Target, bacteriohemerythrin from Treponemataceae: MINVFKWDESLSTGFDEVDNQHKKLIRVIEDVHQAMEAADRDEADAGLKLAKDLKRLTDYTLYHFTEEEDLMRRNGFPGLESHKKEHEAFVAKITAQIKGLAASDAEASFQLYRFLGSWLLAHIARSDQEWAAFISQKA

Starting nanobody binder, numbered sequentially along its chain: QVQLVESGGGLVQAGGSLRLSCAASGITFGIPYMAWYRQDPGKQRALVARISISLVTRYDDSVKGRFTISRDNAKNTVHLQMNSLKPEDTAVYYCNAFRPAPNGDYWGQGTQVTVSS

Predicted complex (target, then binder):
């Protein structure tokens, strides 16, 4: 069985809205992957599709981070400011890489994909569990 | 616990051929990308060839038409057939396997390819 970008219940925060947003992020990362394969095959319009999917990923990531930070704030999570710094560092990194990508080749796109996949899943698996555990203990 | 073991490097005369092989063990999942990179002294590793789990390939321009990457998804192996070798192909070649996961970027220890004039 090929298990590339798939939701795993160990990633669950126990909060349906956040889990659904994480599932959406995973689906958008898979769309980026498919667009990169099309670009590697030199398919027509593959570069446009990749640019659109990267914009979707960036826009949804910003929305998701705002929603997460609001949840942490409403529940008094003491690590909110540290968590926001992680989000800000990621947004700065992907913004810079996408800018360079508009002038770059398929290898730069692949490096961005490697970074996105590794960072987002590690963040969900580690940093997001911290606020989830804190909020769950208050219930 | 993914381990990559490379083989097939060595010394060959210009115009000759080598076949690099890399076996991945400890796999319980699909590997979206396998690749060969090369490293010249004092430089970062550079892509030579990449192959997706769907068998989509990409080559550095300098090796197109001379090198062929292939993979066997059932055995989790990747190969680089290197034909019409040139002295400029001399480098350490690294096997790479990547999946988007925490610690999902795996590298072999490298195998030396030396092409003599």
């Amino acid at each position: 069985m090929i298990n590339v970008f798939k939701w795993d219940e160990s990633l669950s925060t126990g909060f349906d809205e956040v889990d659904n947003q994480h599932k959406k992020l995973i689906r958008v990362i898979e769309d980026v992957h498919q667009a990169m394969e099309a670009a590697d095959r030199d398919e027509a319009d593959a570069g446009l599709k990749l640019a659109k999917d990267l914009k979707r990923l960036t826009d949804y990531t910003l929305y998701h981070f705002t929603e997460e930070e609001d949840l942490m704030r409403r529940n008094g999570f003491p690590g909110l400011e540290s968590h926001k710094k992680e989000h800000e560092a990621f947004v700065a990194k992907i913004t810079a890489q996408i800018k360079g990508l508009a002038a770059s080749d398929a290898e730069a796109s692949f490096q961005l994909y490697r970074f996105l996949g590794s960072w987002l899943l590690a963040h969900i698996a580690r940093s997001d569990q911290e606020w989830a555990a804190f909020i769950s203990q208050k219930a | 616990q993914v381990q990559l073991v490379e083989s097939g490097g060595g010394l060959v005369q210009a115009g000759g051929s080598l076949r690099l092989s890399c076996a991945a063990s400890g796999i319980t999942f699909g590997i979206p990308y396998m690749a060969w990179y090369r490293q010249d002294p004092g430089k970062q590793r550079a892509l030579v060839a990449r192959i997706s789990i769907s068998l989509v390939t990409r080559y550095d321009d300098s090796v197109k038409g001379r090198f062929t990457i292939s993979r066997d998804n059932a055995k989790n192996t990747v190969h680089l057939q290197m034909n019409s070798l040139k002295p400029e192909d001399t480098a350490v070649y690294y096997c790479n396997a990547f999946r988007p996961a925490p610690n999902g970027d795996y590298w072999g220890q490298g195998t030396q390819v030396t092409v003599s004039s």

All structures and binding effects described here are computed predictions, not measurements.

## Round 1

If G30R/P32D/S54N/R58W is introduced into the starting binder, binding is predicted to improve. In CDR2, W58 trades arginine's salt bridge to target D40 and backbone hydrogen bond to A39 for aromatic packing on D40 and A106, while binder N54 hydrogen-bonds to target E37. In CDR1, R30 pairs with target E30, although D32 sits near that same acid and loses proline's contact with target V4. No single replacement can be credited, and all four carry forward as the current lead.

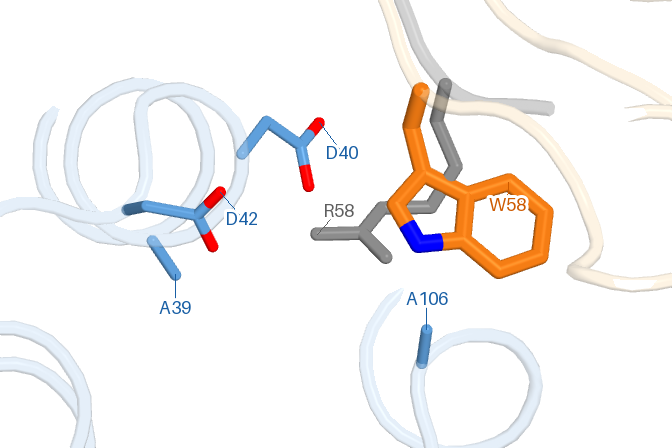
R58W beside target A39, D40 and A106, with the old side chain gray, the new one orange and target residues blue. Dashes in these pictures mark polar contacts in a single prediction; the text goes by what most predictions agree on, which may be fewer bonds.

## Round 2

Carrying I53L/T57S/F98I/P100L, the binder is predicted to bind less well than the current lead. The pose shifts: in CDR3, I98 loses target Y113 and G117, and L100 leaves target F5, I29 and G117. Both now touch target F110 and R114, possibly a poorer fit than the original rings achieve. Binder L53 gains contact with target I2.

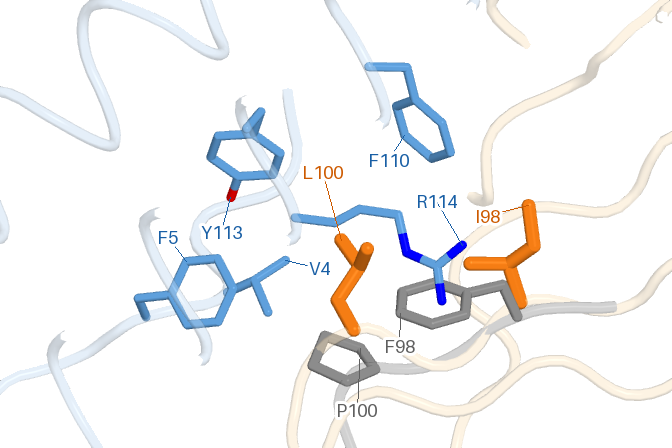
P100L and F98I near target F5, F110, Y113 and R114, with the old binder overlaid on the new pose.

## Round 3

For R30S/Y33E/V56T/W58R, the prediction is much weaker binding than the current lead. In CDR1, Y33 rests against target H33, M36, F110 and Y113. Glutamate keeps only F110 and brings a negative charge near target E37, which probably adds repulsion to the lost packing. Binder S30 also forfeits the salt bridge to target E30.

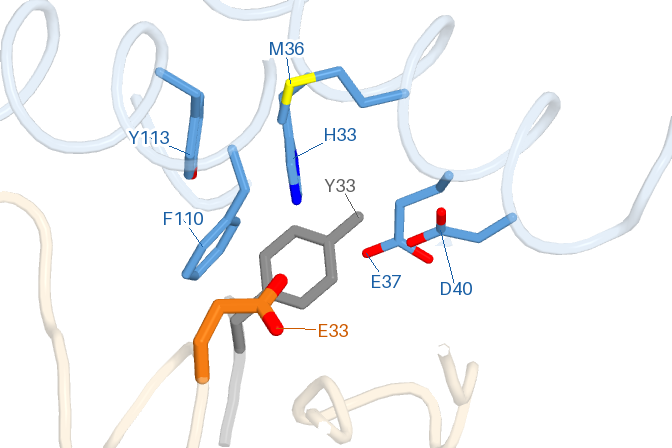
Y33E among target H33, M36, E37, F110 and Y113.

## Round 4

In terms of predicted binding, R30G/N54S/W58R/A101S is a step backward from the current lead. Binder G30 loses target E30, and R58 regains its salt bridge to target D40 but leaves A106. Binder R50 and Y33 also lose contacts with target A106 and M36, respectively, suggesting that restored charge pairing does not offset a looser fit.

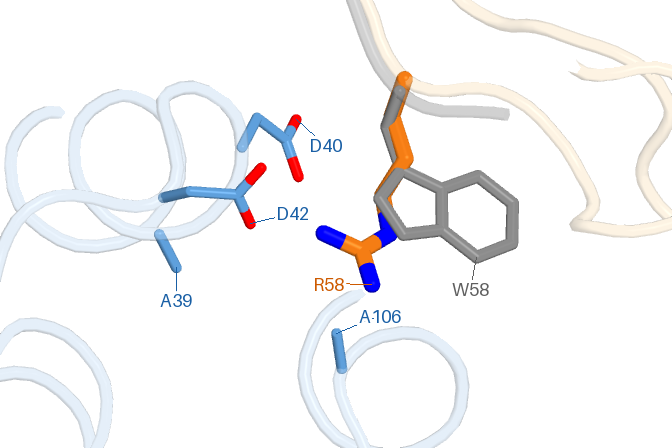
W58R beside target D40 and A106.

## Round 5

Modelled binding by the P100V/D105W variant falls far behind that of the current lead. In the lead's CDR3, P100 lies against target F5, I29 and G117, and D105 pairs with target R114. The variant cannot be placed reliably, so lost loop rigidity and charge pairing are only possible explanations.

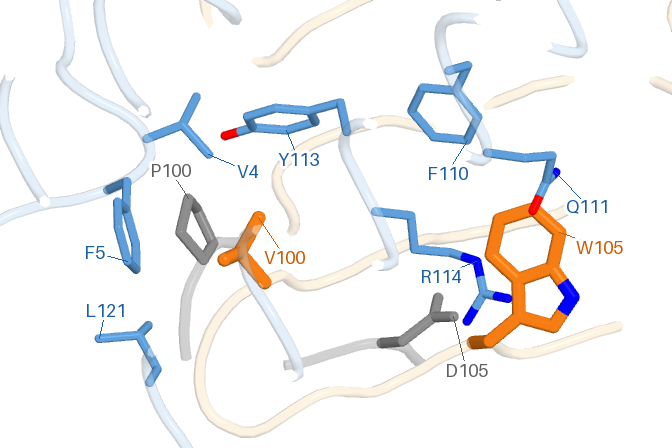
P100V and D105W with target F5, Y113 and R114.

## Round 6

If R30L/N96Y is introduced, binding is expected to stay about the same, and the current lead is retained. Binder L30 exchanges the salt bridge to target E30 for nonpolar contact with V4. In CDR3, Y96 meets target F110, while framework Y37 loses its hydrogen bond to target R114. These gains and losses may cancel.

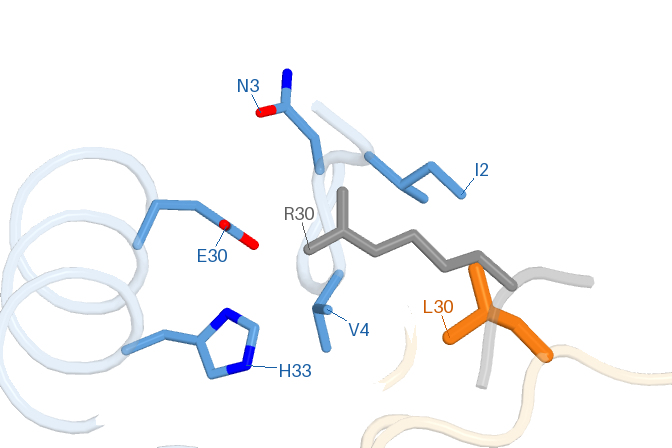
R30L near target V4 and E30.

## Round 7

Carrying D32F/V56I/T57E/A101S, the binder is greatly impaired in predicted binding relative to the current lead. Binder F32 removes an acid near target E30 but finds no stable partner. In CDR2, I56 loses target E37, and E57 makes no lasting contact. Binder Y33 also comes away from target M36 and Y113, so part of the cost may be indirect.

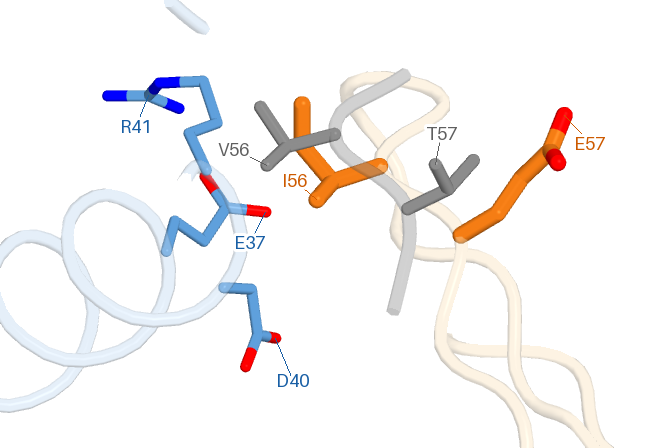
V56I and T57E near target E37, D40 and R41.

## Round 8

For Y33L/S52Y/N54Y/P100Y, computed binding is much weaker than for the current lead. No dependable pose emerges. In the lead, the small CDR2 residues S52 and N54 hydrogen-bond to target E37, and tyrosines may be too bulky there. The packing rings of binder Y33 and P100 are replaced too, leaving the cause unresolved.

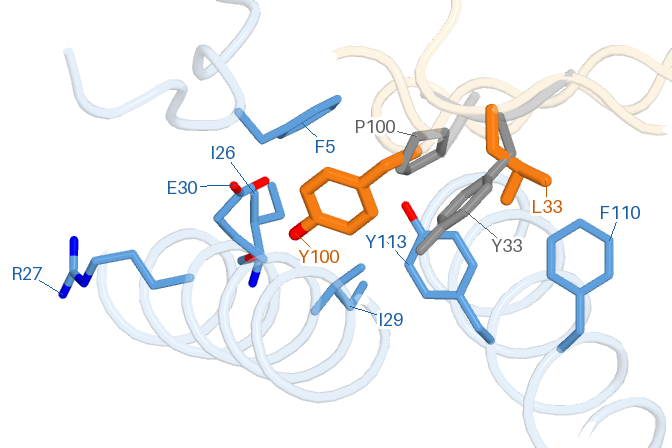
P100Y and Y33L near target F5, I29, F110 and Y113, with the variant overlaid on the earlier pose.

## Round 9

In predicted binding, Y33I/R50T/V56M/P102L is a large step backward from the current lead. The variant's placement is uncertain. In the lead, CDR2 residue R50 pairs with target D40, hydrogen-bonds to the A106 backbone and touches F110. Short, neutral threonine is unlikely to do the same, though the other replacements also alter interface residues.

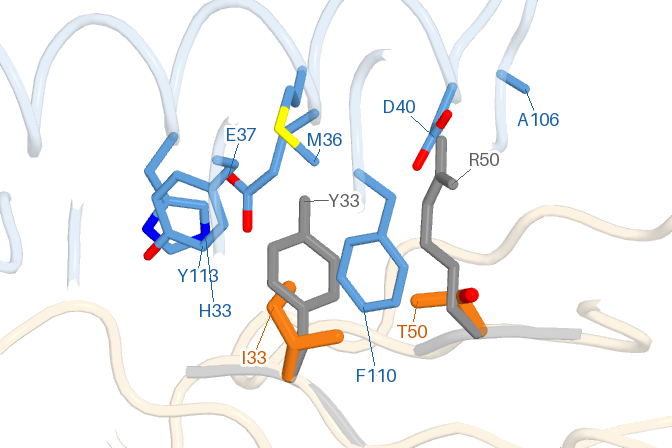
Y33I and R50T near target H33, D40, A106 and F110, with the variant overlaid on the earlier pose.

## Round 10

Predicted binding by the Y33E/L55G/W58R/A101S variant trails that of the current lead. Binder E33 hydrogen-bonds to target H33, but again loses M36 and Y113 and approaches the acidic E37. A polar bond appears a poor substitute for aromatic packing here. Binder position 55 has no stable contact before or after.

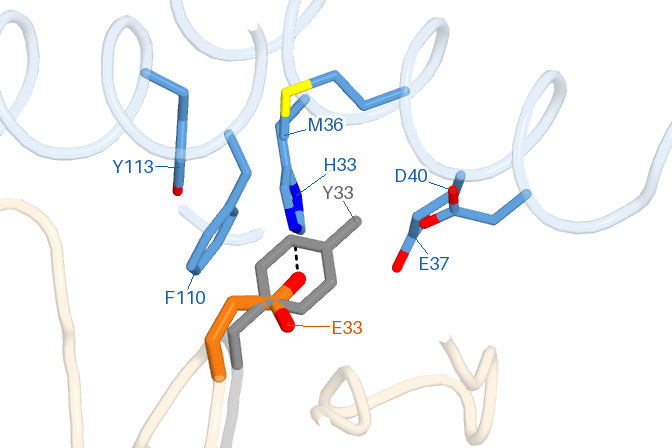
Y33E with target H33, M36, E37 and Y113.

## Round 11

If R30G/Y33E is introduced into the current lead, binding is predicted to weaken sharply. The binder adopts a different pose, with its G30 backbone bonded to target R126 and its E33 against target R114. Removing both the salt bridge to target E30 and the tyrosine packing plausibly unseats CDR1.

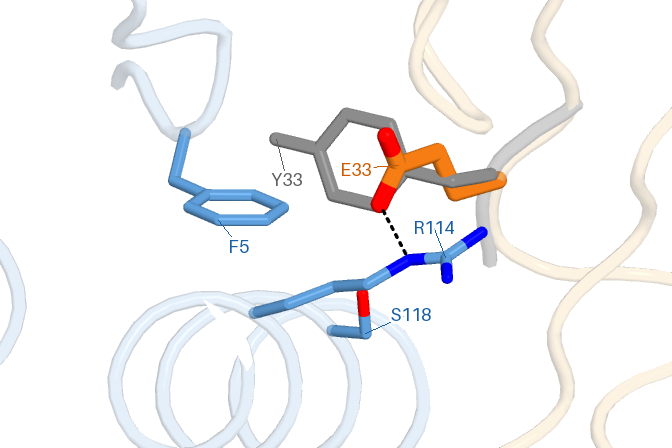
Y33E near target F5, R114 and S118, with the old binder overlaid on the new pose.

## Round 12

Carrying T57N/N96E, the binder is essentially unchanged in predicted binding, and the current lead stays. Binder N96 only grazes target F110 and R114, whereas E96 forms a salt bridge with R114. Binder D105 already pairs with that arginine, so another acid may add little. Binder position 57 remains marginal to the interface.

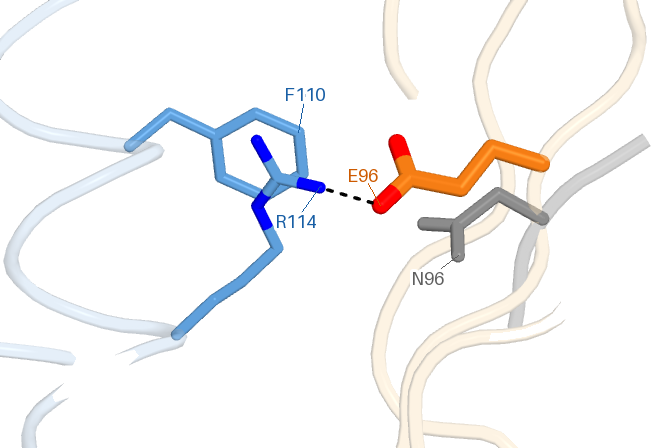
N96E beside target F110 and R114.

## Round 13

For N96W/P102I, the prediction is far weaker binding than the current lead. The variant has no reliable pose. In the lead's CDR3, P102 sits against target L121 and A122. Isoleucine may change the loop's shape, or tryptophan may crowd target F110 and R114.

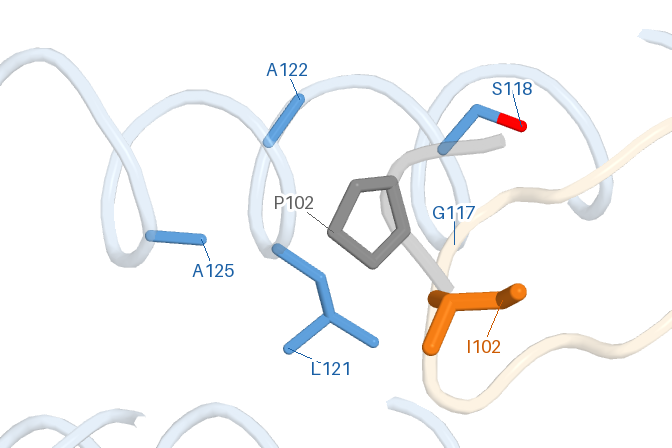
P102I near target L121 and A122, with the variant overlaid on the earlier pose.

## Round 14

In terms of predicted binding, F29S/A101S is an improvement over the current lead. CDR1 position 29 has no stable target contact either way. In CDR3, S101 loses alanine's backbone hydrogen bond to target G117 and only brushes G117, S118 and L121. These local contacts do not explain the gain, although new ones elsewhere suggest a subtle resettling: binder D32, I53 and N54 reach target H33, V4 and M1, respectively. Both replacements carry forward.

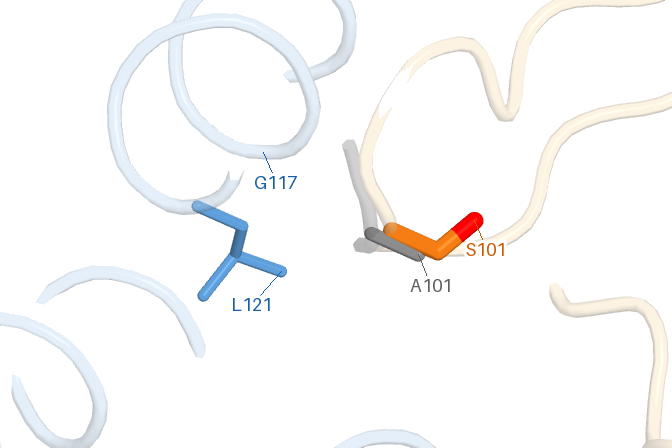
A101S beside target G117 and L121.

## Round 15

Computed binding by the F98N/P102I variant lags far behind that of the current lead. In the lead, F98 covers target Y113, R114 and G117. The variant sits differently, with N98 against target D59 and I102 lacking a steady partner, which suggests that the original residues help seat CDR3 on the target helix.

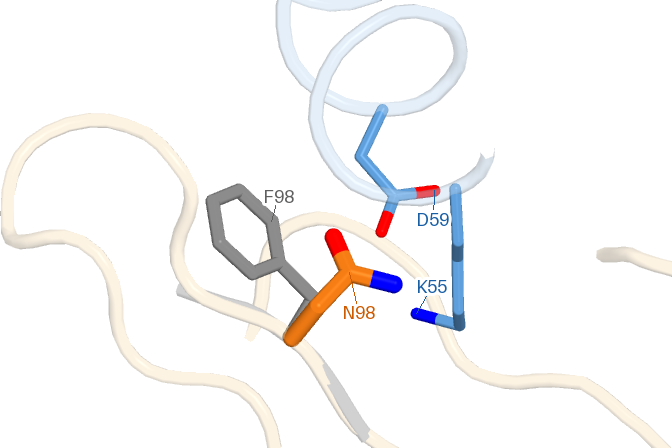
F98N near target K55 and D59, with the old binder overlaid on the new pose.

## Round 16

If D32E/G104I is introduced into the current lead, binding is expected to weaken greatly. The variant cannot be positioned with confidence. The lead's D32 hydrogen-bonds to target H33 and Y113, a geometry that longer glutamate may miss. Binder G104 hardly contacts target S118, but isoleucine could restrict the CDR3 backbone.

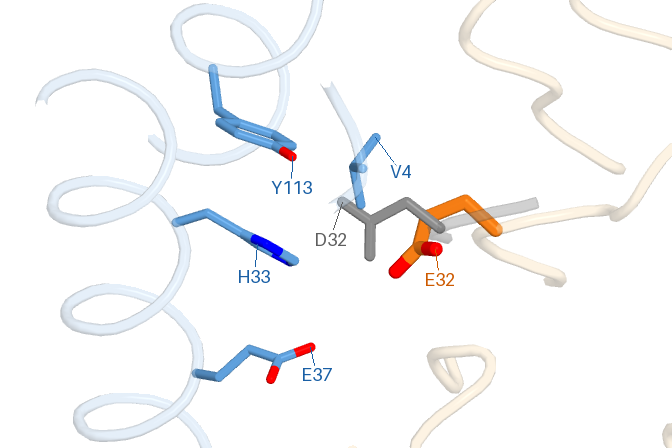
D32E among target V4, H33, E37 and Y113.

## Round 17

Carrying T57Y/F98E, the binder is severely impaired in modelled binding relative to the current lead. Its pose is unresolved. Binder T57 only skims target D40, so the likelier cause is exchanging the F98 ring for a charge, even with target R114 nearby.

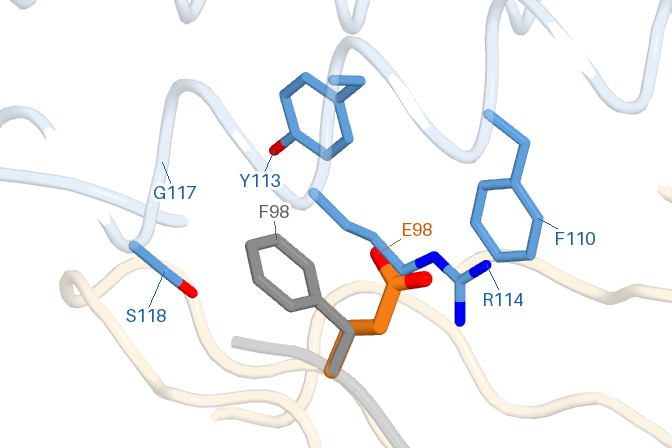
F98E near target Y113, R114 and G117, with the variant overlaid on the earlier pose.

## Final design

The best design comes from round 14 and carries F29S/G30R/P32D/S54N/R58W/A101S: QVQLVESGGGLVQAGGSLRLSCAASGITSRIDYMAWYRQDPGKQRALVARISINLVTWYDDSVKGRFTISRDNAKNTVHLQMNSLKPEDTAVYYCNAFRPSPNGDYWGQGTQVTVSS

It is predicted to bind far better than the starting nanobody, with moderate confidence in the modelled interface.

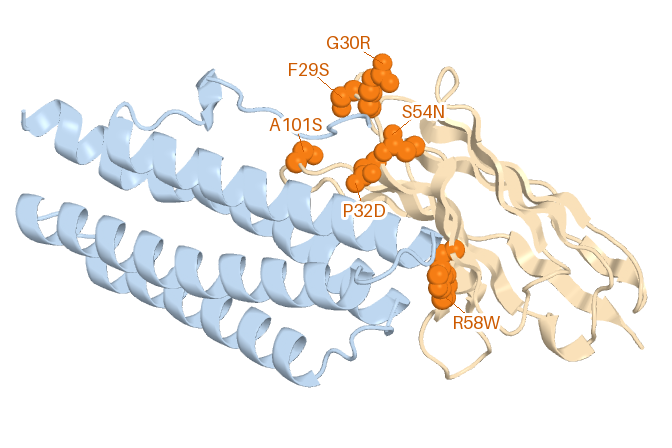
The final complex, with the target pale blue, the binder pale orange and side chains that differ from the start as orange spheres.

## What the predictions favor

Replacements always come in groups, so preferences at individual positions are inferred. The predictions favor aromatic rings at binder Y33, against target H33, M36, F110 and Y113, and at binder F98, against target Y113, R114 and G117. They also favor prolines at binder positions 100 and 102, on the nonpolar target patches V4/F5 and L121/A122. Every variant replacing one of these residues fares worse.

Around this core, they favor complementary charges, with binder R50 facing target D40 and binder D105 facing target R114. Small polar side chains suit binder positions 52 and 54 beside target E37, and a short acid suits position 32 beside target H33 and Y113. Compact V56 and aromatic W58 complete the binder's packing around target D40.

The predictions argue against acids at binder positions 33 and 98, replacing the CDR3 prolines, and returning position 58 to arginine. They favor preserving the ring packing over adding salt bridges at its expense.